# Side-chain swaps in a minibinder for an Achromobacter pentapeptide repeat protein

The target is a pentapeptide repeat-containing protein from Achromobacter.

Target sequence: MITLRYQTGELFTVNLNSLIGANFRNANFHRIIFDEMNLRDADFSGAILRNAGFVGAEISGAKMQDASLMNAYFMGAKMLGAKLNNAILVGADFTGADLTGATCFNANARFSCFHRAKIVGADMRVENAEQAQWVDATYDAKTLWPMGFDPEKYGAIQI

Starting binder: MLKELSENYEVEEVSYSEFLKLLRENRGKEIEAVLGNEDGKRYVYAKIDDKVYRADLPDLPTSEEADEDLVEMLKRYGSKASVDPDYNVEGV

Predicted structure:
């Protein structure tokens, strides 16, 4: 049994021994706290995750396609190969997150932050990239960018 | 709290994008913030150290929870945040 907490202090108990690979498709997790938890390969497709916490979480391989992640907190999260296509990332904070190989095609990144994030090999063809923060984000030749976006102009660093 | 920040400090107006950068760059500090509304124009004030910043809030899809979401976000960055009791009062 795993007890989750919302930022409101409310509790939610799942009858699982592990969150790895958990099926949370279309769940309403508004303001839930997953900080420091292991959610490797968990399925959040279509979930409501506004203001959800994933600080320091292990979410590599997680499916978050079409999720609402407005103001979600990913500071320091491990997100290798995470799938975020079409997600709403408005105001989401990926500071120091490892997004190596993640996919964010057609996600809305307005007001989001990738400061010091690792986006090596990631598909970062996001909408509103010019309104996101990229200082010290690290990328490589495999990273995909929106047409006409110059990541070095916004402080990202090619490695 | 709004009147204290707006009247007792020199206020720097910034874009919402810059406001978020300020919060993120100063996470872990004591940040005092308040949401306000004057004549239908929504805004946020934040005191960081001895400086006060003001930003107009962007037009985002709103729900009854939109302001509460913003307050919770401010608290996540280490802020003491509230909604001004006169938030819906006409002004300016």
């Amino acid at each position: 049994m795993i007890t989750l907490r919302y930022q409101t202090g409310e509790l939610f108990t799942v009858n699982l021994n592990s969150l790895i690979g958990a099926n949370f498709r279309n769940a309403n997790f508004h303001r839930i706290i997953f900080d420091e938890m292991n959610l490797r390969d968990a399925d959040f497709s279509g979930a409501i995750l506004r203001n959800a916490g994933f600080v320091g979480a292990e979410i590599s391989g997680a499916k978050m396609q079409d999720a609402s992640l407005m103001n979600a907190y990913f500071m320091g999260a491990k997100m290798l190969g995470a799938k975020l296509n079409n997600a709403i990332l408005v105001g989401a904070d990926f500071t120091g997150a490892d997004l190596t190989g993640a996919t964010c095609f057609n996600a809305n990144a307005r007001f989001s932050c990738f400061h010091r994030a690792k986006i090596v090999g990631a598909d970062m063809r996001v909408e509103n990239a010019e309104q996101a923060q990229w200082v010290d984000a690290t990328y490589d030749a495999k990273t995909l960018w929106p047409m006409g976006f110059d990541p070095e102009k916004y402080g990202a660093i090619q490695i | 709290m709004l009147k204290e920040l707006s009247e007792n400090y020199e206020v720097e107006e910034v874009s919402y994008s810059e406001f978020l950068k300020l919060l993120r760059e100063n996470r872990g500090k004591e940040i005092e913030a308040v949401l306000g509304n004057e004549d239908g124009k929504r805004y946020v004030y934040a005191k960081i150290d001895d400086k006060v910043y003001r930003a107009d809030l962007p037009d985002l899809p709103t729900s009854e929870e939109a302001d509460e979401d913003l307050v919770e976000m401010l608290k996540r960055y280490g802020s003491k945040a509230s909604v001004d009791p006169d938030y819906n009062v006409e002004g300016v």

Every structure and effect described here is a computed prediction, with no laboratory measurement behind it.

## L20E, E65K and D69H

With the starting binder as the reference, are L20E, E65K and D69H worth making?

Prediction: Probably not; binding is expected to fall sharply. Binder Leu20 rests against target Phe111, while binder Glu65 pairs with target Arg50 and Asp69 with both Arg31 and Arg50. The candidate cannot be placed reliably. Removing two acids from this basic patch and charging a hydrophobic contact could both contribute.

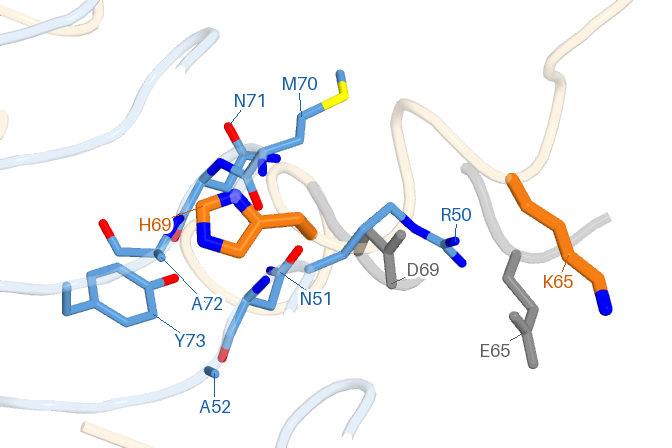
D69H and E65K overlaid on the reference pose near target Arg50 and Asn51, with old side chains gray, new ones orange and target residues blue. In every panel, a dashed line is a polar contact in that particular model; a bond that most other predictions lack is treated as absent in the text.

## R24K and L60F

Do R24K and L60F tighten or loosen the modelled complex?

Prediction: They loosen it greatly, leaving no dependable pose. Binder Arg24 forms a salt bridge with target Asp93 and hydrogen-bonds to the backbone of Gly91 and Phe111. Lysine keeps the charge but may not reproduce that network. Enlarging binder Leu60, beside target Met70, could also matter.

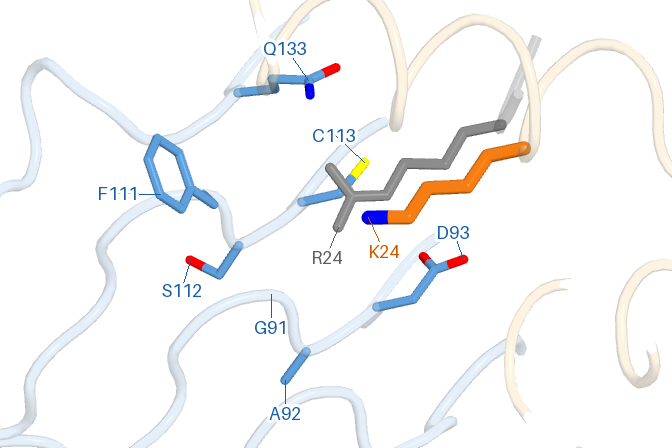
R24K beside target Gly91, Asp93 and Phe111.

## Y16F, E65Q and E68I

Which direction does predicted binding move with Y16F, E65Q and E68I?

Prediction: Steeply downward. Binder Tyr16, which lies against target Phe111, loses its hydroxyl, and the acids paired with target Arg50 and Arg31 become neutral. Weaker charge attraction is plausible, but there is no reliable pose to confirm it.

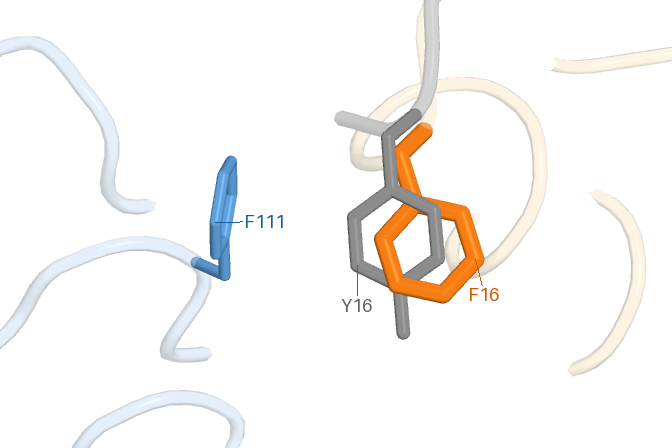
Y16F overlaid on the reference pose beside target Phe111.

## S17L

Is computed binding lower or higher after S17L?

Prediction: Higher, and this candidate becomes the reference. Binder Ser17 touches target Phe111, whereas leucine also reaches Gln131. The larger nonpolar side chain probably covers this surface better, outweighing a lost hydrogen bond between binder Glu65 and target His30.

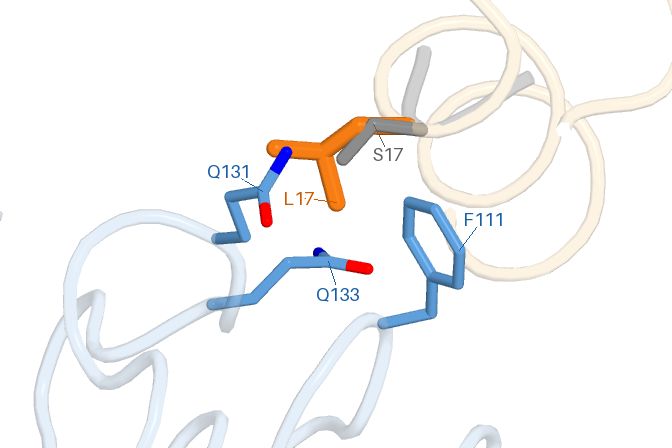
S17L beside target Phe111, Gln131 and Gln133.

## D59Q and E68Q

How do D59Q and E68Q affect the modelled bound state?

Prediction: It is destabilised. The salt bridge from binder Asp59 to target Arg110 gives way to a backbone hydrogen bond. Binder position 68 loses its backbone hydrogen bond to target Arg31 and only grazes it. Neutralising acids near arginines may explain the decline.

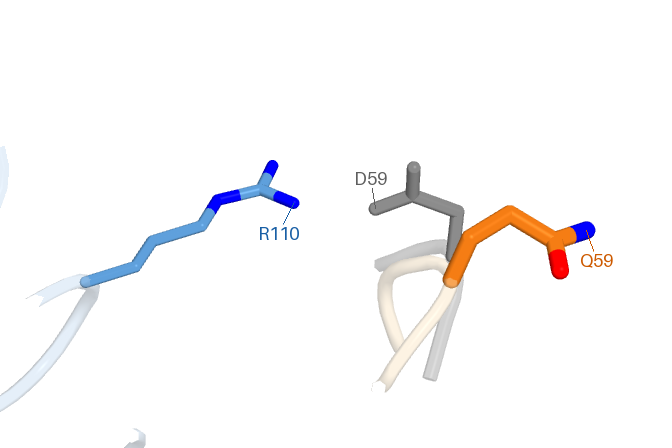
D59Q beside target Arg110.

## K21G

For predicted binding, is K21G an improvement or a regression?

Prediction: Neither; it performs about on par, and the reference keeps Lys21. Glycine gives up most of the contact with target Gln133, but binder Leu17 now meets target Ala132 and Gln133, which may compensate.

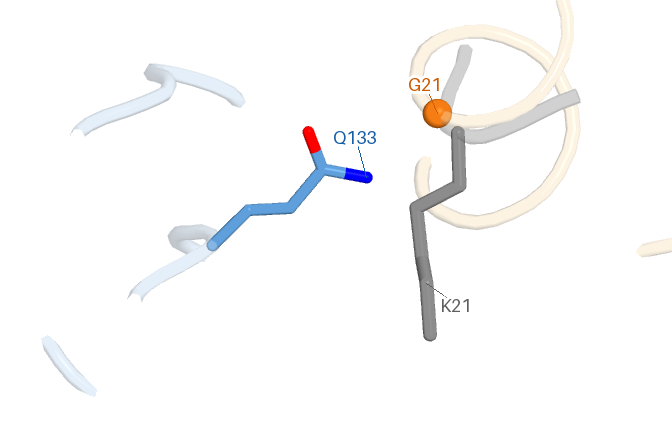
K21G beside target Gln133.

## E72L and R76Y

Are E72L and R76Y worth making?

Prediction: Probably, yes. A gain in binding is expected, and both swaps join the reference. Binder Leu72 trades glutamate's hydrogen bonds to target Gln7, Asn51 and Tyr73 for packing against Arg31. Binder Tyr76 keeps contact with target Tyr73 and adds Met75, while binder Tyr77 also settles against Tyr73. Broader nonpolar packing may be responsible, though neither swap is tested alone.

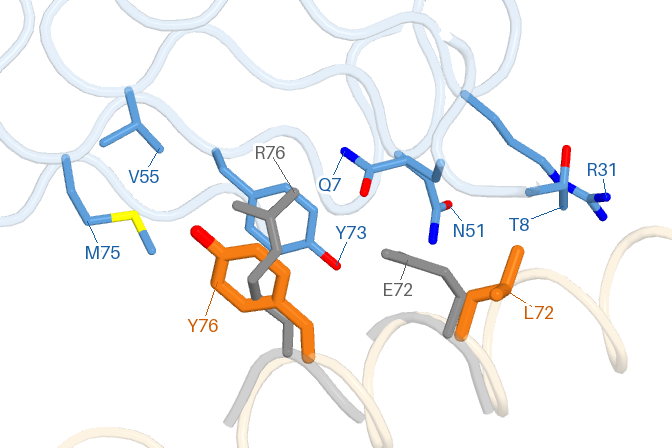
E72L and R76Y near target Arg31, Tyr73 and Met75.

## Y16S

Does Y16S tighten or loosen the modelled complex?

Prediction: It loosens it considerably. Binder Ser16 still touches target Phe111, although binder Tyr77 slips off target Tyr73. These contacts hardly explain so large a drop; perhaps serine covers much less of Phe111 than an aromatic ring does.

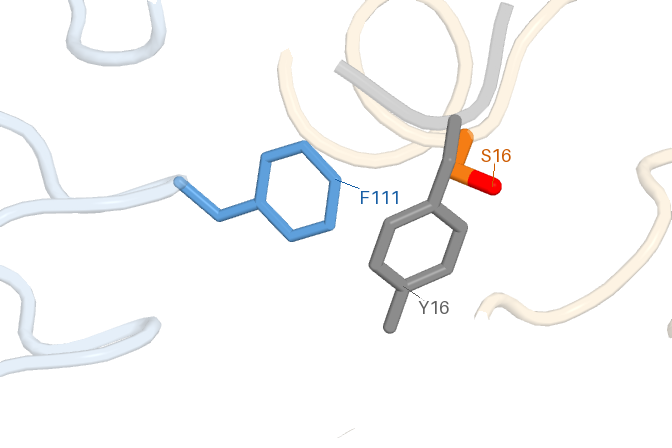
Y16S beside target Phe111.

## R27E

Which way does predicted binding move with R27E?

Prediction: Downward. Binder Arg27 leans on target Met75, whereas glutamate finds no lasting partner. The new negative charge may also be repelled by target Asp93, which pairs with this arginine in the starting design.

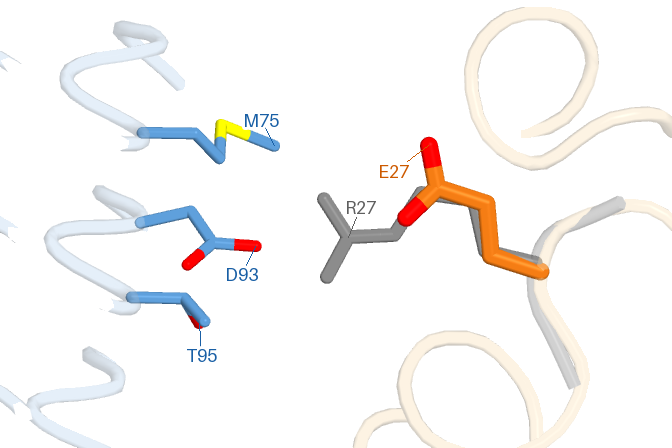
R27E near target Met75, Asp93 and Thr95.

## E25F, D59T and D69E

Is computed binding lower or higher after E25F, D59T and D69E?

Prediction: Much lower, with no trustworthy pose. Binder Glu25 and Asp59 make little or no contact in the reference, but Asp69 engages target His30, Arg31, Arg50 and Asn51. Glutamate's extra length may upset that network despite keeping the charge, although the other swaps cannot be excluded.

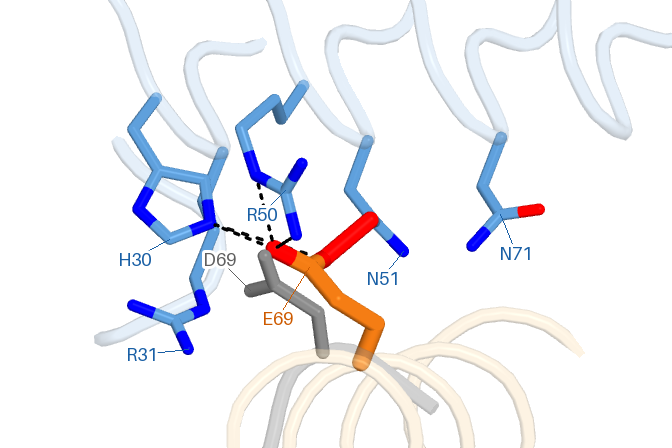
D69E among target His30, Arg31, Arg50 and Asn51.

## E65Y and L72F

What do E65Y and L72F do to the modelled bound state?

Prediction: They destabilise it. Binder Tyr65 loses glutamate's contact with target His30 and its salt bridge to Arg50. Binder Phe72 keeps target Arg31 and adds Gln7, but binder Tyr77 leaves target Tyr73. Either the lost charge or the added bulk could be responsible.

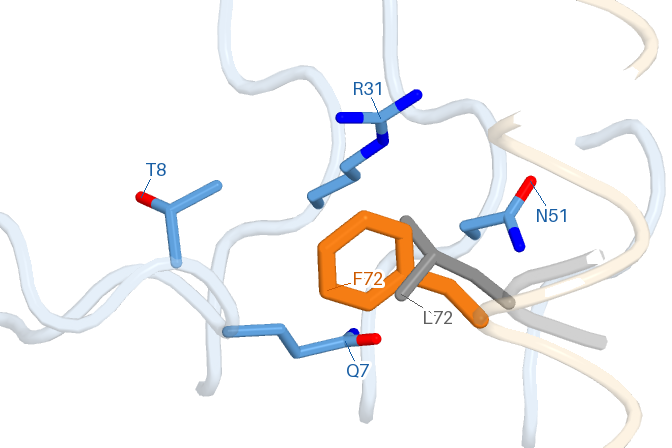
L72F near target Gln7 and Arg31.

## D59E, T62A and L70I

Is the candidate with D59E, T62A and L70I an improvement or a regression in predicted binding?

Prediction: An improvement, and it becomes the reference. The effect seems indirect, since binder position 59 still only brushes target Arg110, and positions 62 and 70 make no stable contact.

The binder's loop appears to resettle: Pro61 reaches target Val90, Ser63 meets target Arg50, and Glu64 forms a backbone hydrogen bond with that arginine. Meanwhile, binder Glu65 and Glu68 lose salt bridges to target Arg50 and Arg31, respectively. No single swap can take the credit.

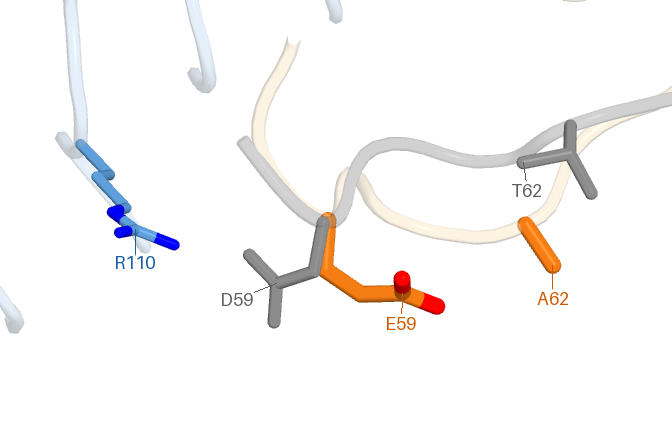
D59E and T62A, with target Arg110.

## M73F and Y77L

Would M73F and Y77L be worthwhile?

Prediction: Probably not; a large loss of binding is expected. Binder Tyr77 lies against target Tyr73 and Met75 and hydrogen-bonds to Asp93, and leucine keeps none of this. Binder Phe73 adds contacts with target Tyr73 and Gly91, yet binder Leu60 and Pro61 lose packing. The missing tyrosine may be costly, or the new ring may displace its neighbours.

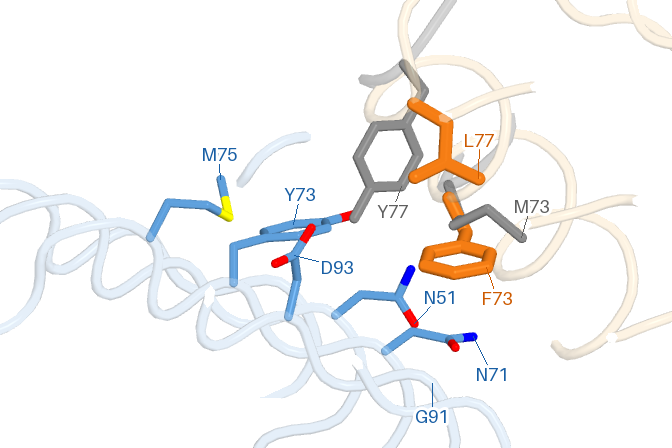
M73F and Y77L near target Asn71, Tyr73, Met75 and Asp93.

## D69A

In the model, does D69A tighten or loosen the complex?

Prediction: It loosens it severely. Binder Ala69 makes backbone hydrogen bonds and touches target Met70, but loses aspartate's hydrogen bond to His30 and salt bridges to Arg31 and Arg50. Binder Glu65 and Glu68 pick up bridges to those arginines without rescuing the candidate, suggesting that the exact placement of the charge matters.

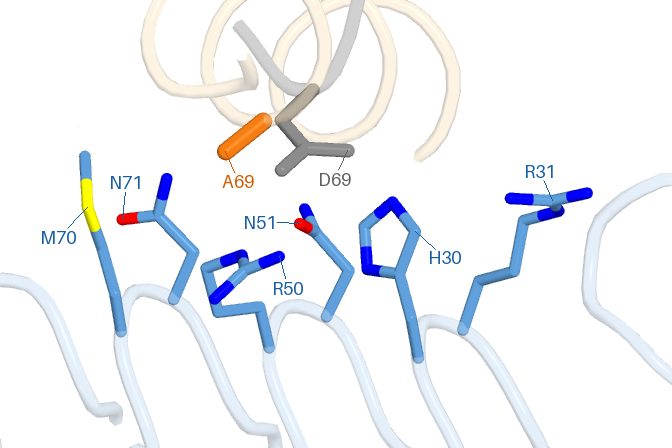
D69A among target His30, Arg31, Arg50 and Met70.

## L17V, L72D and Y76F

Where does computed binding go with L17V, L72D and Y76F?

Prediction: Downward. The shorter binder Val17 keeps target Phe111 but misses Gln131. Binder Asp72 exchanges packing against target Thr8 and Arg31 for a salt bridge to Arg31, while binder Phe76 retains tyrosine's partners. The new charge pair may not repay the lost packing.

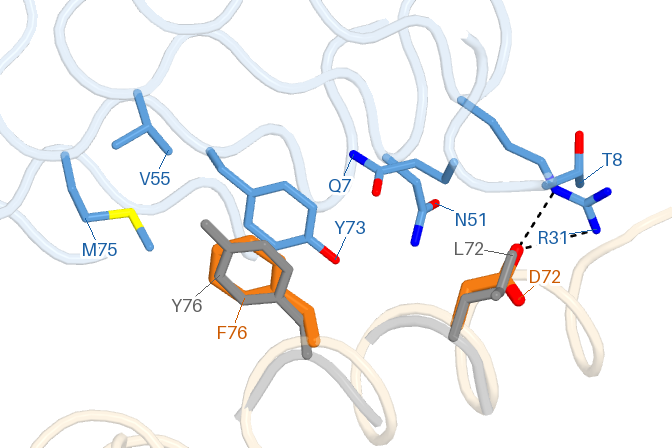
Y76F and L72D near target Thr8, Arg31, Tyr73 and Met75.

## R24H, S63E and E64D

Is predicted binding lower or higher after R24H, S63E and E64D?

Prediction: Lower. Binder His24 retains target Cys113 and Gln133 but loses the bonds to Asp93 and the backbone of Gly91 and Phe111. Binder Glu63 gains a salt bridge to target Arg50, and Asp64 preserves the backbone bond there, so histidine's shorter reach and weaker charge are the likeliest cause.

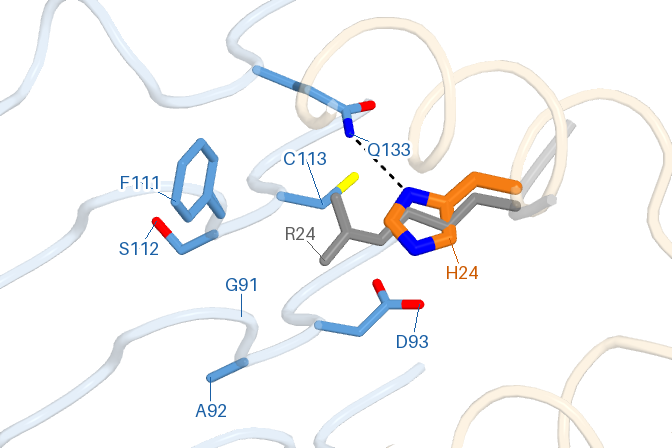
R24H near target Gly91, Asp93, Cys113 and Gln133.

## Y16E and R27D

How would you characterise the impact of Y16E and R27D on the modelled bound state?

Prediction: It is strongly destabilised, and the pose becomes uncertain. Judging from the reference, one acid replaces the ring against target Phe111, and the other sits near target Met75 and acidic Asp93. Both settings seem ill suited to negative charge.

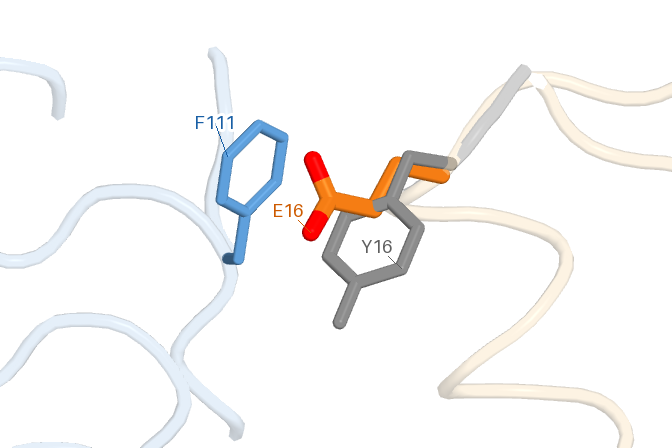
Y16E overlaid on the reference pose beside target Phe111.

## Y16I, L17W and R24M

In predicted binding, are Y16I, L17W and R24M an improvement or a regression?

Prediction: A large regression, with no convincing placement on the target. All three original binder residues contact target Phe111. Methionine cannot replace arginine's polar bonds, and the other swaps may disturb packing around the ring, but their effects cannot be separated.

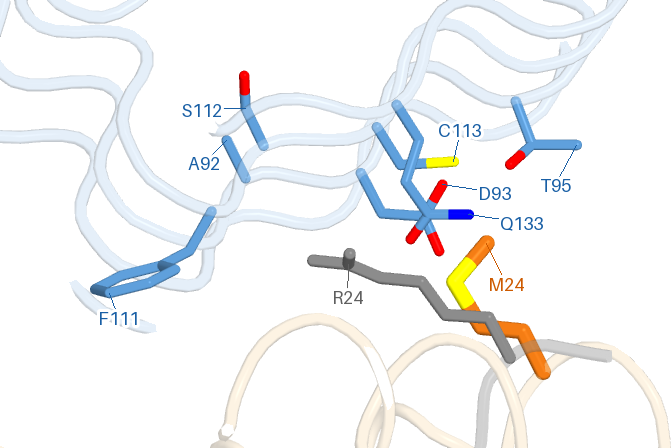
R24M overlaid on the reference pose near target Asp93, Phe111 and Gln133.

## What this target wants from a binder

The best design carries S17L, D59E, T62A, L70I, E72L and R76Y. It is predicted to bind far better than the start, with a confidently modelled interface.

Final sequence: MLKELSENYEVEEVSYLEFLKLLRENRGKEIEAVLGNEDGKRYVYAKIDDKVYRADLPELPASEEADEDIVLMLKYYGSKASVDPDYNVEGV

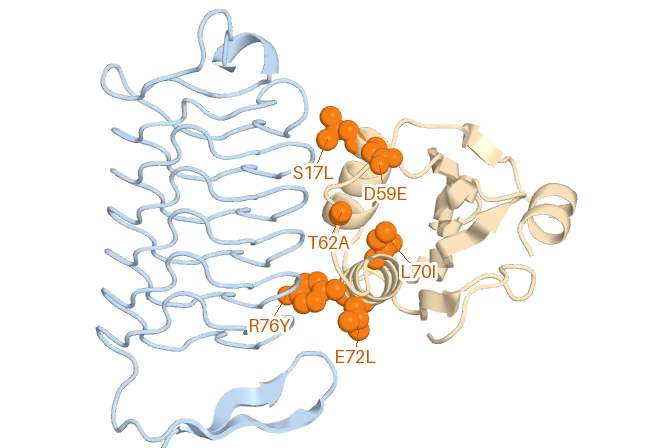
The final complex, with the target pale blue, the binder pale orange and side chains that differ from the start as orange spheres.

Around target Phe111, the predictions favor hydrophobic cover from binder Tyr16, Leu17 and Leu20 on the second helix, joined by Pro58 and Leu60 in the loop. Single swaps support tyrosine over serine at 16 and leucine over serine at 17, while binder Lys21 appears dispensable.

They also favor two well-placed charges: binder Asp69 against target His30, Arg31 and Arg50, and binder Arg24 against target Asp93 and the nearby backbone. The evidence for Asp69 is firmer, because Arg24 is never changed alone.

Along the binder's third helix, the favored combination puts Leu72 against target Thr8 and Arg31, and aromatic Tyr76 and Tyr77 over target Tyr73 and Met75, with Tyr77 also bonding to Asp93. Swaps with little direct contact may help by repositioning the preceding loop.

The predictions argue against removing the ring at binder position 16, placing an acid at 27 or deleting the charge at 69. Even the charge-preserving swaps R24K and D69E call for caution, since each appears in a candidate with much weaker predicted binding.